# Mutating a nanobody against aspartate 1-decarboxylase

The target is aspartate 1-decarboxylase from Bacteroidota: MHHNILKAKIHTVRVTEANVKYKGSITIDEDLLDAAKIKKYEQLYINNASNGSRIMTYVLPGKRGSGEVCMNGGAALHAKEGDIVHVLAFCSLSDEELDKHIPLVVFTDENNHIESIEEYL

The starting nanobody, numbered sequentially along its chain: QLQLVESGGGLVQAGGSLRLSCTASGSAATMGWFRQGPGKEREFVAVIMFETGRQYYVDSVKGRFTISRDNAKNTLYLQMNSLKSEDTAVYYCAARIRTLGGGKHYWGKGTRVTVSS

Predicted complex (target, then binder):
Amino acid sequence: MHHNILKAKIHTVRVTEANVKYKGSITIDEDLLDAAKIKKYEQLYINNASNGSRIMTYVLPGKRGSGEVCMNGGAALHAKEGDIVHVLAFCSLSDEELDKHIPLVVFTDENNHIESIEEYL
Amino acid sequence: QLQLVESGGGLVQAGGSLRLSCTASGSAATMGWFRQGPGKEREFVAVIMFETGRQYYVDSVKGRFTISRDNAKNTLYLQMNSLKSEDTAVYYCAARIRTLGGGKHYWGKGTRVTVSS
């Protein structure tokens, strides 16, 4: 049996830009993606803590060290610059894989730089 | 309040090695290294999880840097090999103590590493 399980969370990042005219969905500083082990084009859920909106989208890598979190195209209708969002990645795990699985949480500072990486135990 | 004291910084030629140490006054849930290069913001380098022993690194240092710990001495290490000029920075030890409200984050004063070409 396979289960959809939380793989990683990037906790409380600030939206740096929202633009309906941009292509793609969400662009995130590649340092944050690497810390969370999130791949280019991976499916993400974005929970907006500022307005309660929740969307599913895919990710594009942003410039390393920039702190970029940009909501592009249709995703921009669900957030604005300055909103606080949580980024959630899920994976499909077999029953055998679950025993070894530990999700990661990336905490960021007010500039969206990594403050800590923790295991979600 | 947790106190963190770094040591081991210095001047080294490119391709060389240094080992940084950080001694903590008490126990933490995680400890790690950050660095701040000239004119740059502080960036994550490496962290070790004390419960599982797992290690996480920024991509630019993978294969060159190794984080480790000595729990008996409350000491964190960063072995830096194959140093590049881009590694020039003040290196900060950081620790996080879990609390019911999330956690509290502590920083050392930093140790300077200069890599000459």

Every structure and outcome here comes from prediction, and none has been measured.

## Step 1: Arg54Asn and Gly102Asp

Binder Arg54 forms a salt bridge with target Glu119, while Gly102 has no lasting contact. With Arg54Asn and Gly102Asp, the design outperforms the start in silico and becomes the parent sequence.

Asn54 lies against target Glu119 and hydrogen-bonds to it. The binder's Leu100 gains a backbone hydrogen bond to target Glu118, and Thr52 and Arg96 gain packing, though Phe34 and Val47 lose some. The shorter side chain may let this target strand settle differently, but neither mutation is tested alone.

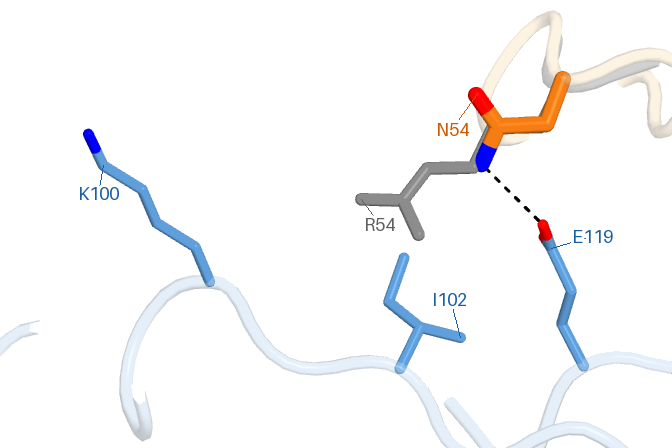
Arg54Asn, with the old side chain gray, the new one orange, and target Lys100, Ile102 and Glu119 blue. These views use one predicted model apiece and draw its polar contacts as dashes; some don't hold up in repeat predictions, and the text doesn't count them.

## Step 2: Thr52Arg and Arg96Tyr

Thr52Arg replaces a hydrogen-bond partner of target Glu119, and Arg96Tyr replaces the salt-bridge partner of target Glu118. The pair is predicted to be severely damaging.

Arg52 rests on target Ile102 instead of Glu119. Tyr96 touches target Ser116 and Glu118 but offers no charge, and binder Tyr56 and Leu100 lose their hydrogen bonds. Stripping polar partners from both glutamates is the likely cost.

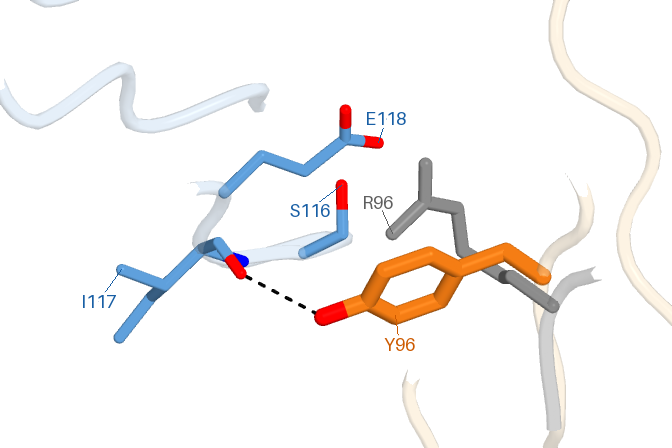
Arg96Tyr beside target Ser116, Ile117 and Glu118.

## Step 3: Met49Phe and Leu100Gly

Binder Met49 lies across target Ile117, Glu118 and Glu119, while Leu100 touches target Tyr120 and bonds to Glu118 through its backbone. Combining Met49Phe with Leu100Gly gives a variant that underperforms in silico.

Phe49 reaches the same residues as methionine, and Gly100 keeps no stable contact. The ring seems to add nothing that offsets the loop's lost grip.

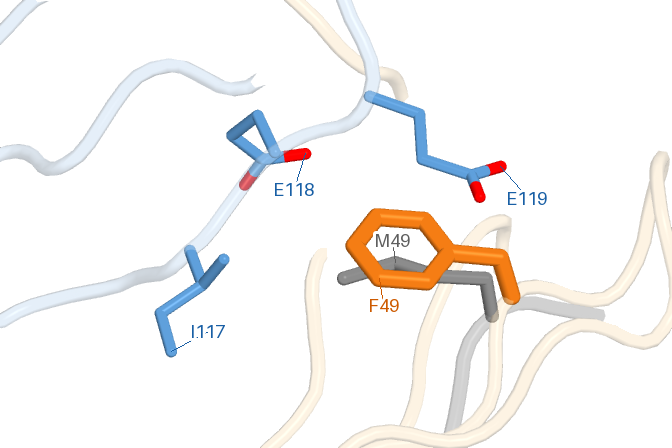
Met49Phe with target Ile117, Glu118 and Glu119.

## Step 4: Tyr56Glu and Arg96Lys

Tyr56Glu removes a ring that touches target Lys37, Leu104 and Ile117 and hydrogen-bonds to Glu119. Arg96Lys alters the residue meeting target Ser116 and Glu118. Together they are predicted to be deleterious.

Glu56 forms a salt bridge with target Lys37 and still touches Ile117, but gives up Leu104 and Glu119. Lys96 keeps the bridge to target Glu118 without reaching Ser116. A new charge pair apparently cannot make up for the lost packing and hydrogen bond.

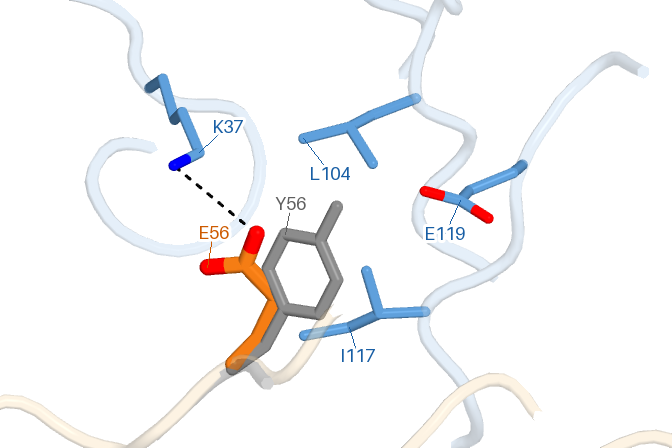
Tyr56Glu among target Lys37, Leu104, Ile117 and Glu119.

## Step 5: Val47Lys and Glu51Phe

Binder Val47 only grazes target Ile117, and Glu51 rests against target Leu121. With Val47Lys and Glu51Phe, the design underperforms in silico by a wide margin.

No reliable binding pose emerges, so contacts cannot explain the result. One possibility is that lysine brings a charge into the nonpolar surroundings of target Ile117, where shedding water would be costly.

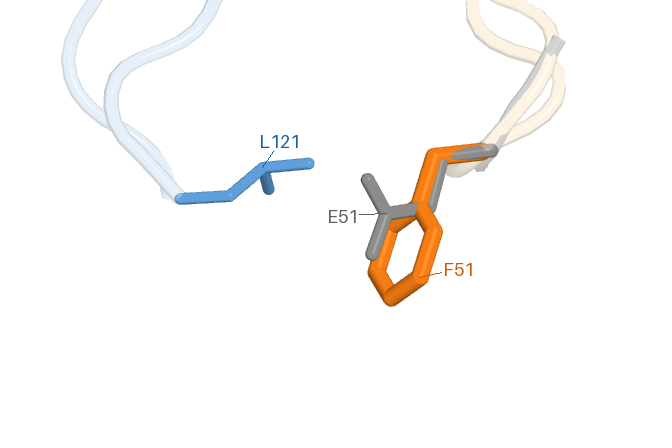
Glu51Phe near target Leu121, with the variant laid onto the earlier design's pose.

## Step 6: Asn54Ile

Asn54Ile exchanges the amide that hydrogen-bonds to target Glu119 for a branched hydrocarbon. This single mutation is predicted to be damaging.

Ile54 leaves target Glu119 and merely brushes Lys37. Binder Glu51 gains a backbone bond to target Glu119, but Glu41 loses its bond to target His113, and nearby packing is rearranged. Position 54 appears to favor a polar group that can engage the glutamate.

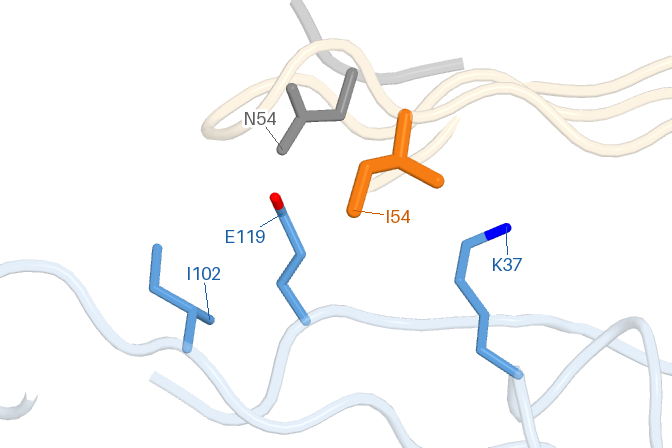
Asn54Ile with target Lys37, Ile102 and Glu119.

## Step 7: Glu51Phe and Tyr56Phe

Glu51Phe changes the residue resting on target Leu121, and Tyr56Phe deletes the hydroxyl that bonds to target Glu119. In silico, the variant underperforms the parent sequence.

Phe56 keeps target Ile117 and reaches Ala35, but leaves Lys37, Leu104 and Glu119. Binder Phe51 and Thr52 make backbone bonds to target Glu119, while Asn54 loses its bond there. The hydroxyl may hold the ring in place, although Glu51Phe could share the blame.

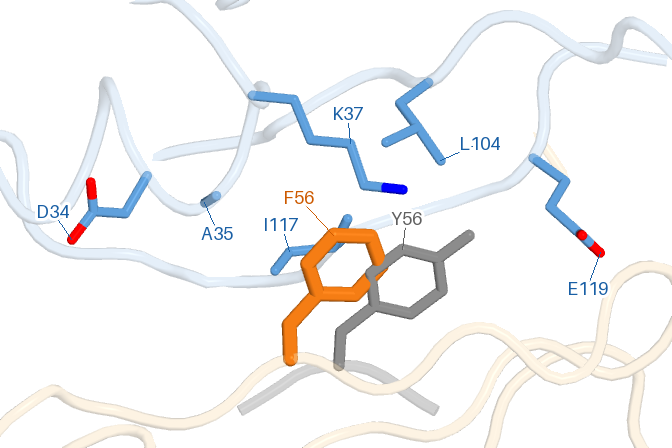
Tyr56Phe amid target Ala35, Lys37, Leu104, Ile117 and Glu119.

## Step 8: Thr99Tyr

Binder Thr99 makes only glancing contact with target Glu118. Enlarging it through Thr99Tyr is predicted to be deleterious.

Tyr99 reaches target Leu121, but binder Met49 comes away from target Ile117. This looks like a poor trade of central packing for a contact at the very end of the target chain.

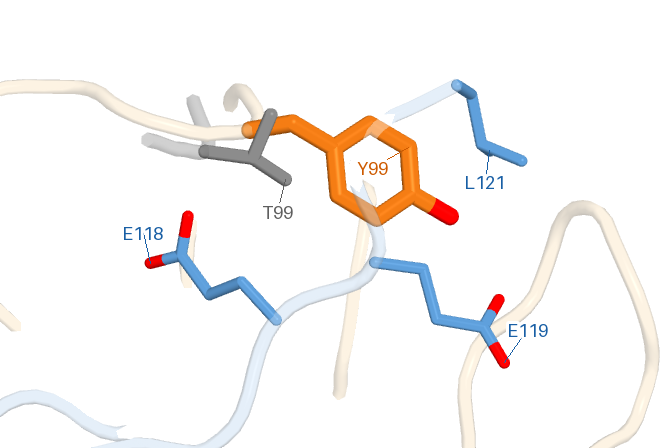
Thr99Tyr near target Glu118, Glu119 and Leu121.

## Step 9: Val47Leu and Glu51Ser

Val47Leu lengthens a side chain that scarcely reaches target Ile117, while Glu51Ser shortens one lying on target Leu121. The resulting design underperforms in silico.

Leu47 now sits against target Ile117, and binder Phe34 regains target Glu115, but Ser51 almost loses target Leu121. That loss may outweigh the added packing, though the two effects are not separated.

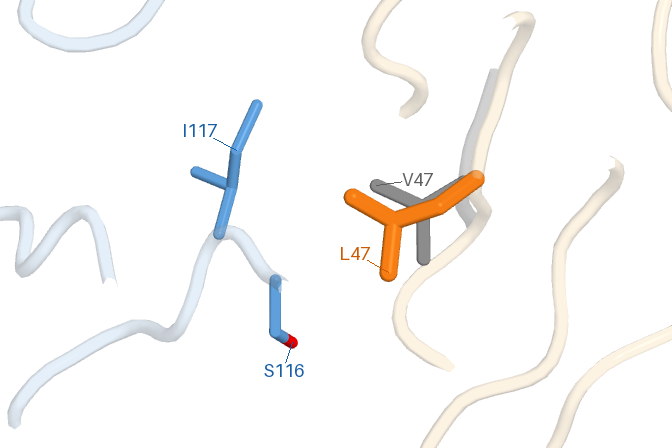
Val47Leu beside target Ser116 and Ile117.

## Step 10: Glu51Pro and Leu100Gly

Glu51Pro again changes the neighbor of target Leu121, and Leu100Gly replaces the residue holding target Glu118 and Tyr120. The combination is predicted to be neutral, and the parent sequence stays.

The binder shifts its pose. Pro51 still touches target Leu121, Gly100 disengages, and binder Tyr56 loses target Leu104 and its bond to Glu119. Meanwhile, binder Thr30 hydrogen-bonds to the backbone of target Ile117, and Phe34 and Val47 on the binder gain packing. Gains and losses seem to cancel.

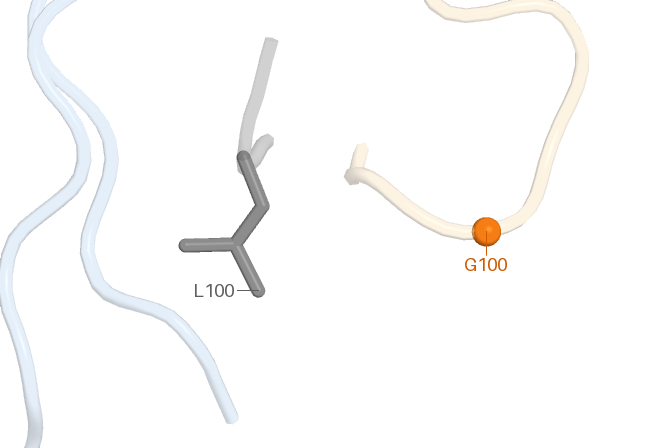
Leu100Gly, with the old binder laid onto the new pose and no target residue close enough to draw.

## Step 11: Val47Phe and Leu100Tyr

Val47Phe and Leu100Tyr put rings where valine skims target Ile117 and leucine meets target Glu118 and Tyr120. The prediction is that they are damaging.

Phe47 spreads over target Glu115, Ser116 and Ile117. Tyr100 keeps leucine's contacts and adds hydrogen bonds to the backbone of target Glu119 and Leu121. Binder Arg96 does lose target Ser116, but the generally richer contacts do not explain the decline.

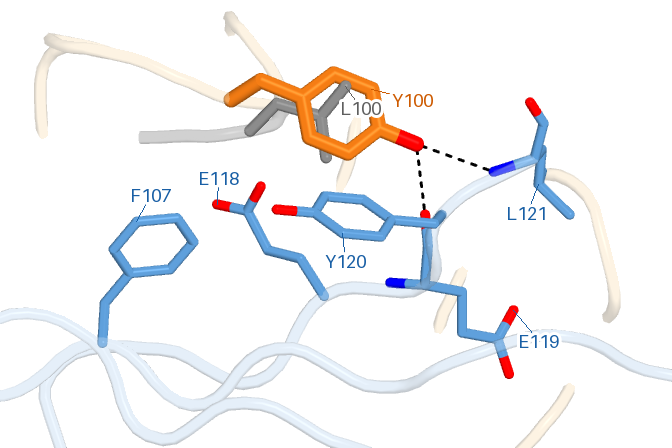
Leu100Tyr with target Phe107, Glu118, Glu119, Tyr120 and Leu121.

## Step 12: Tyr56Asn and Gly101Pro

Binder Tyr56 spans target Lys37, Leu104, Ile117 and Glu119, whereas Gly101 lightly brushes target Phe107 and Glu118. A variant carrying Tyr56Asn and Gly101Pro underperforms in silico.

Asn56 retains only target Ile117, and Pro101 finds no lasting partner. Asparagine is probably too short to do tyrosine's job, and proline may also restrict the loop.

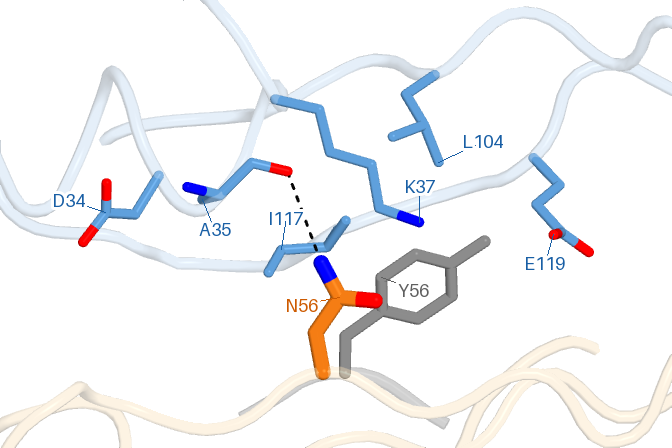
Tyr56Asn among target Lys37, Leu104, Ile117 and Glu119.

## Step 13: Thr30Gln

Thr30Gln lengthens a binder residue with no consistent target contact in the parent sequence. The mutation is predicted to be beneficial and is carried forward.

Gln30 hydrogen-bonds to the backbone of target Ile117 and to Glu118. As the only mutation, it earns the credit. Its longer reach likely delivers an amide, able both to donate and to accept hydrogen bonds, to the target strand.

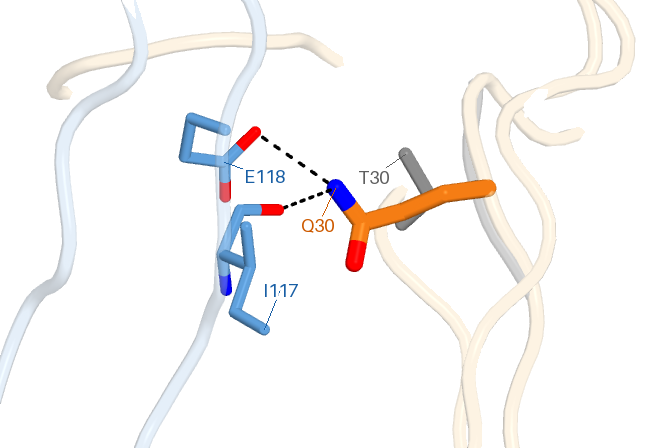
Thr30Gln beside target Ile117 and Glu118.

## Step 14: Met49Asn and His105Asn

In the new parent sequence, Met49 touches target Ile117 and Glu119, and His105 lies on target Glu115 and bonds to its backbone. Met49Asn with His105Asn underperforms in silico.

Asn49 gains a hydrogen bond to target Glu119 but abandons Ile117, and Asn105 hardly reaches target Glu115. Binder Leu100 also loses packing against target Phe107 and Glu118. The small amides seem unable to supply the earlier nonpolar surface and reach.

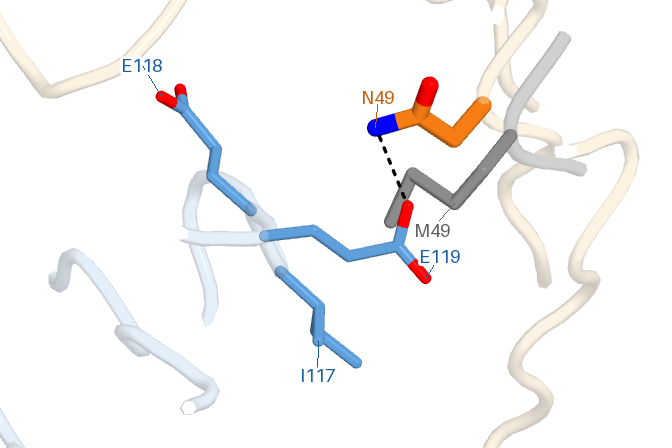
Met49Asn with target Ile117, Glu118 and Glu119.

## Step 15: Thr52Tyr and Tyr56His

Thr52Tyr and Tyr56His both replace hydrogen-bond partners of target Glu119, the latter also a neighbor of target Lys37, Leu104 and Ile117. They are predicted to be strongly deleterious.

The binder cannot be placed with confidence, leaving no new contacts to read. Crowding at position 52 and reduced reach at 56 could plausibly disrupt the bonds around the glutamate.

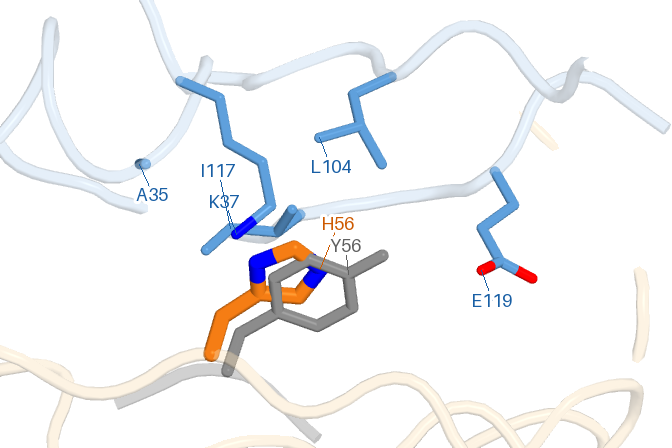
Tyr56His with target Ala35, Lys37, Leu104, Ile117 and Glu119.

## Step 16: Met49Phe and Leu100Gly

Met49Phe and Leu100Gly return, now alongside Gln30. Here Met49 touches target Ile117 and Glu119, and Leu100 nestles among target Val105, Phe107, Glu118 and Tyr120. Once more, the pair underperforms in silico.

Phe49 adds target Glu118, while Gly100 keeps only faint contact with target Glu118 and Tyr120. The Gln30 background does not rescue the pair, and either the stiffer ring or the missing leucine could contribute.

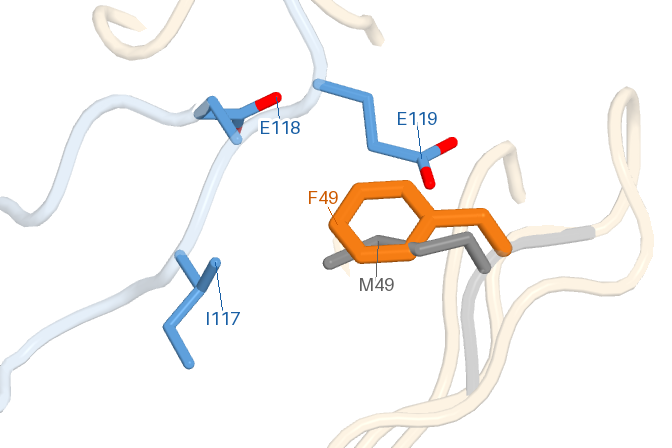
Met49Phe against target Ile117, Glu118 and Glu119.

## Step 17: Ala29Tyr and Leu100Gly

Ala29Tyr enlarges a binder residue without a regular target partner, and Leu100Gly removes the side chain touching target Val105, Phe107, Glu118 and Tyr120. This combination is predicted to be advantageous, and both mutations are kept.

Tyr29 lies against target Glu118 and hydrogen-bonds to it, while Gly100 makes no persistent contact. The tyrosine plausibly drives the gain, though it is never tested alone. Leu100Gly appears in worse, unchanged and better designs, which suggests that the accompanying mutation matters greatly.

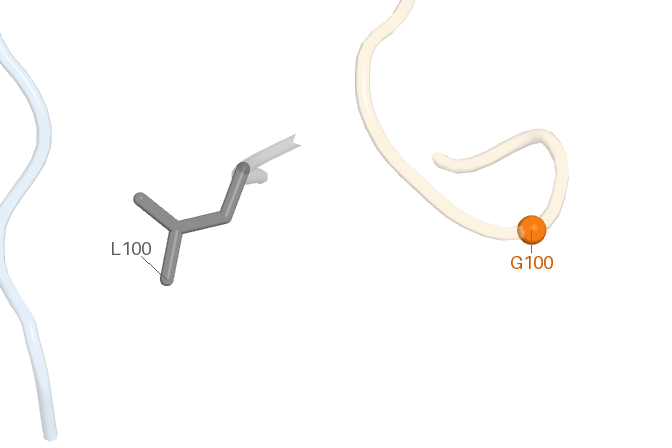
Leu100Gly, shown by laying the old binder onto the new pose, with no target residue near enough to appear.

## The final design

The best design carries Ala29Tyr, Thr30Gln, Arg54Asn, Leu100Gly and Gly102Asp. It far outperforms the start in silico, and its interface is predicted with confidence.

Its sequence is: QLQLVESGGGLVQAGGSLRLSCTASGSAYQMGWFRQGPGKEREFVAVIMFETGNQYYVDSVKGRFTISRDNAKNTLYLQMNSLKSEDTAVYYCAARIRTGGDGKHYWGKGTRVTVSS

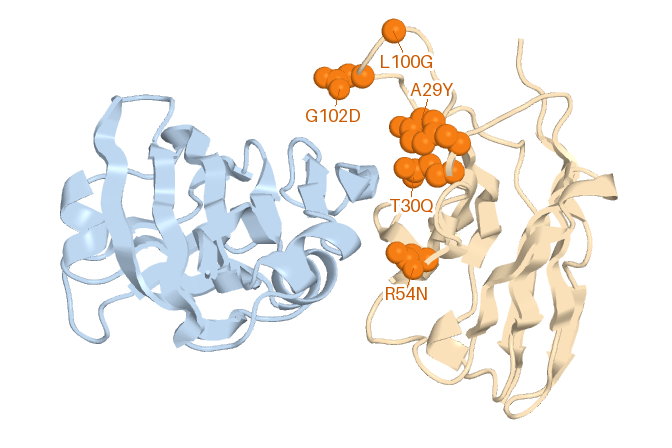
The final complex, with the target pale blue, the binder pale orange and side chains that differ from the start as orange spheres.

## What this target wants from a binder

The predictions favor a binder that follows the target's C-terminal strand and surrounds its glutamates with hydrogen-bond donors. Target Glu118 is met by binder Tyr29, Gln30 and the positively charged Arg96. Target Glu119 takes neutral polar groups from binder Thr52, Asn54 and Tyr56. Binder Gln30 and His105 are long enough to bond to the strand's backbone, and Glu41 bonds to target Asn111 and His113.

Nonpolar packing centers on target Ile117, covered by binder Phe44, Met49 and Tyr56, while binder Glu51 rests on target Leu121. Tyrosine seems especially suited to position 56 because it provides both a ring and a hydroxyl, and every variant replacing it fares worse, always alongside a second mutation.

The predictions disfavor isoleucine at binder position 54, tyrosine at 99, and the tested combinations that enlarge 47 or 52 or replace Met49. Extra contacts alone are no guarantee of improvement. What they favor is keeping the polar network intact and extending it from previously idle positions such as 29 and 30.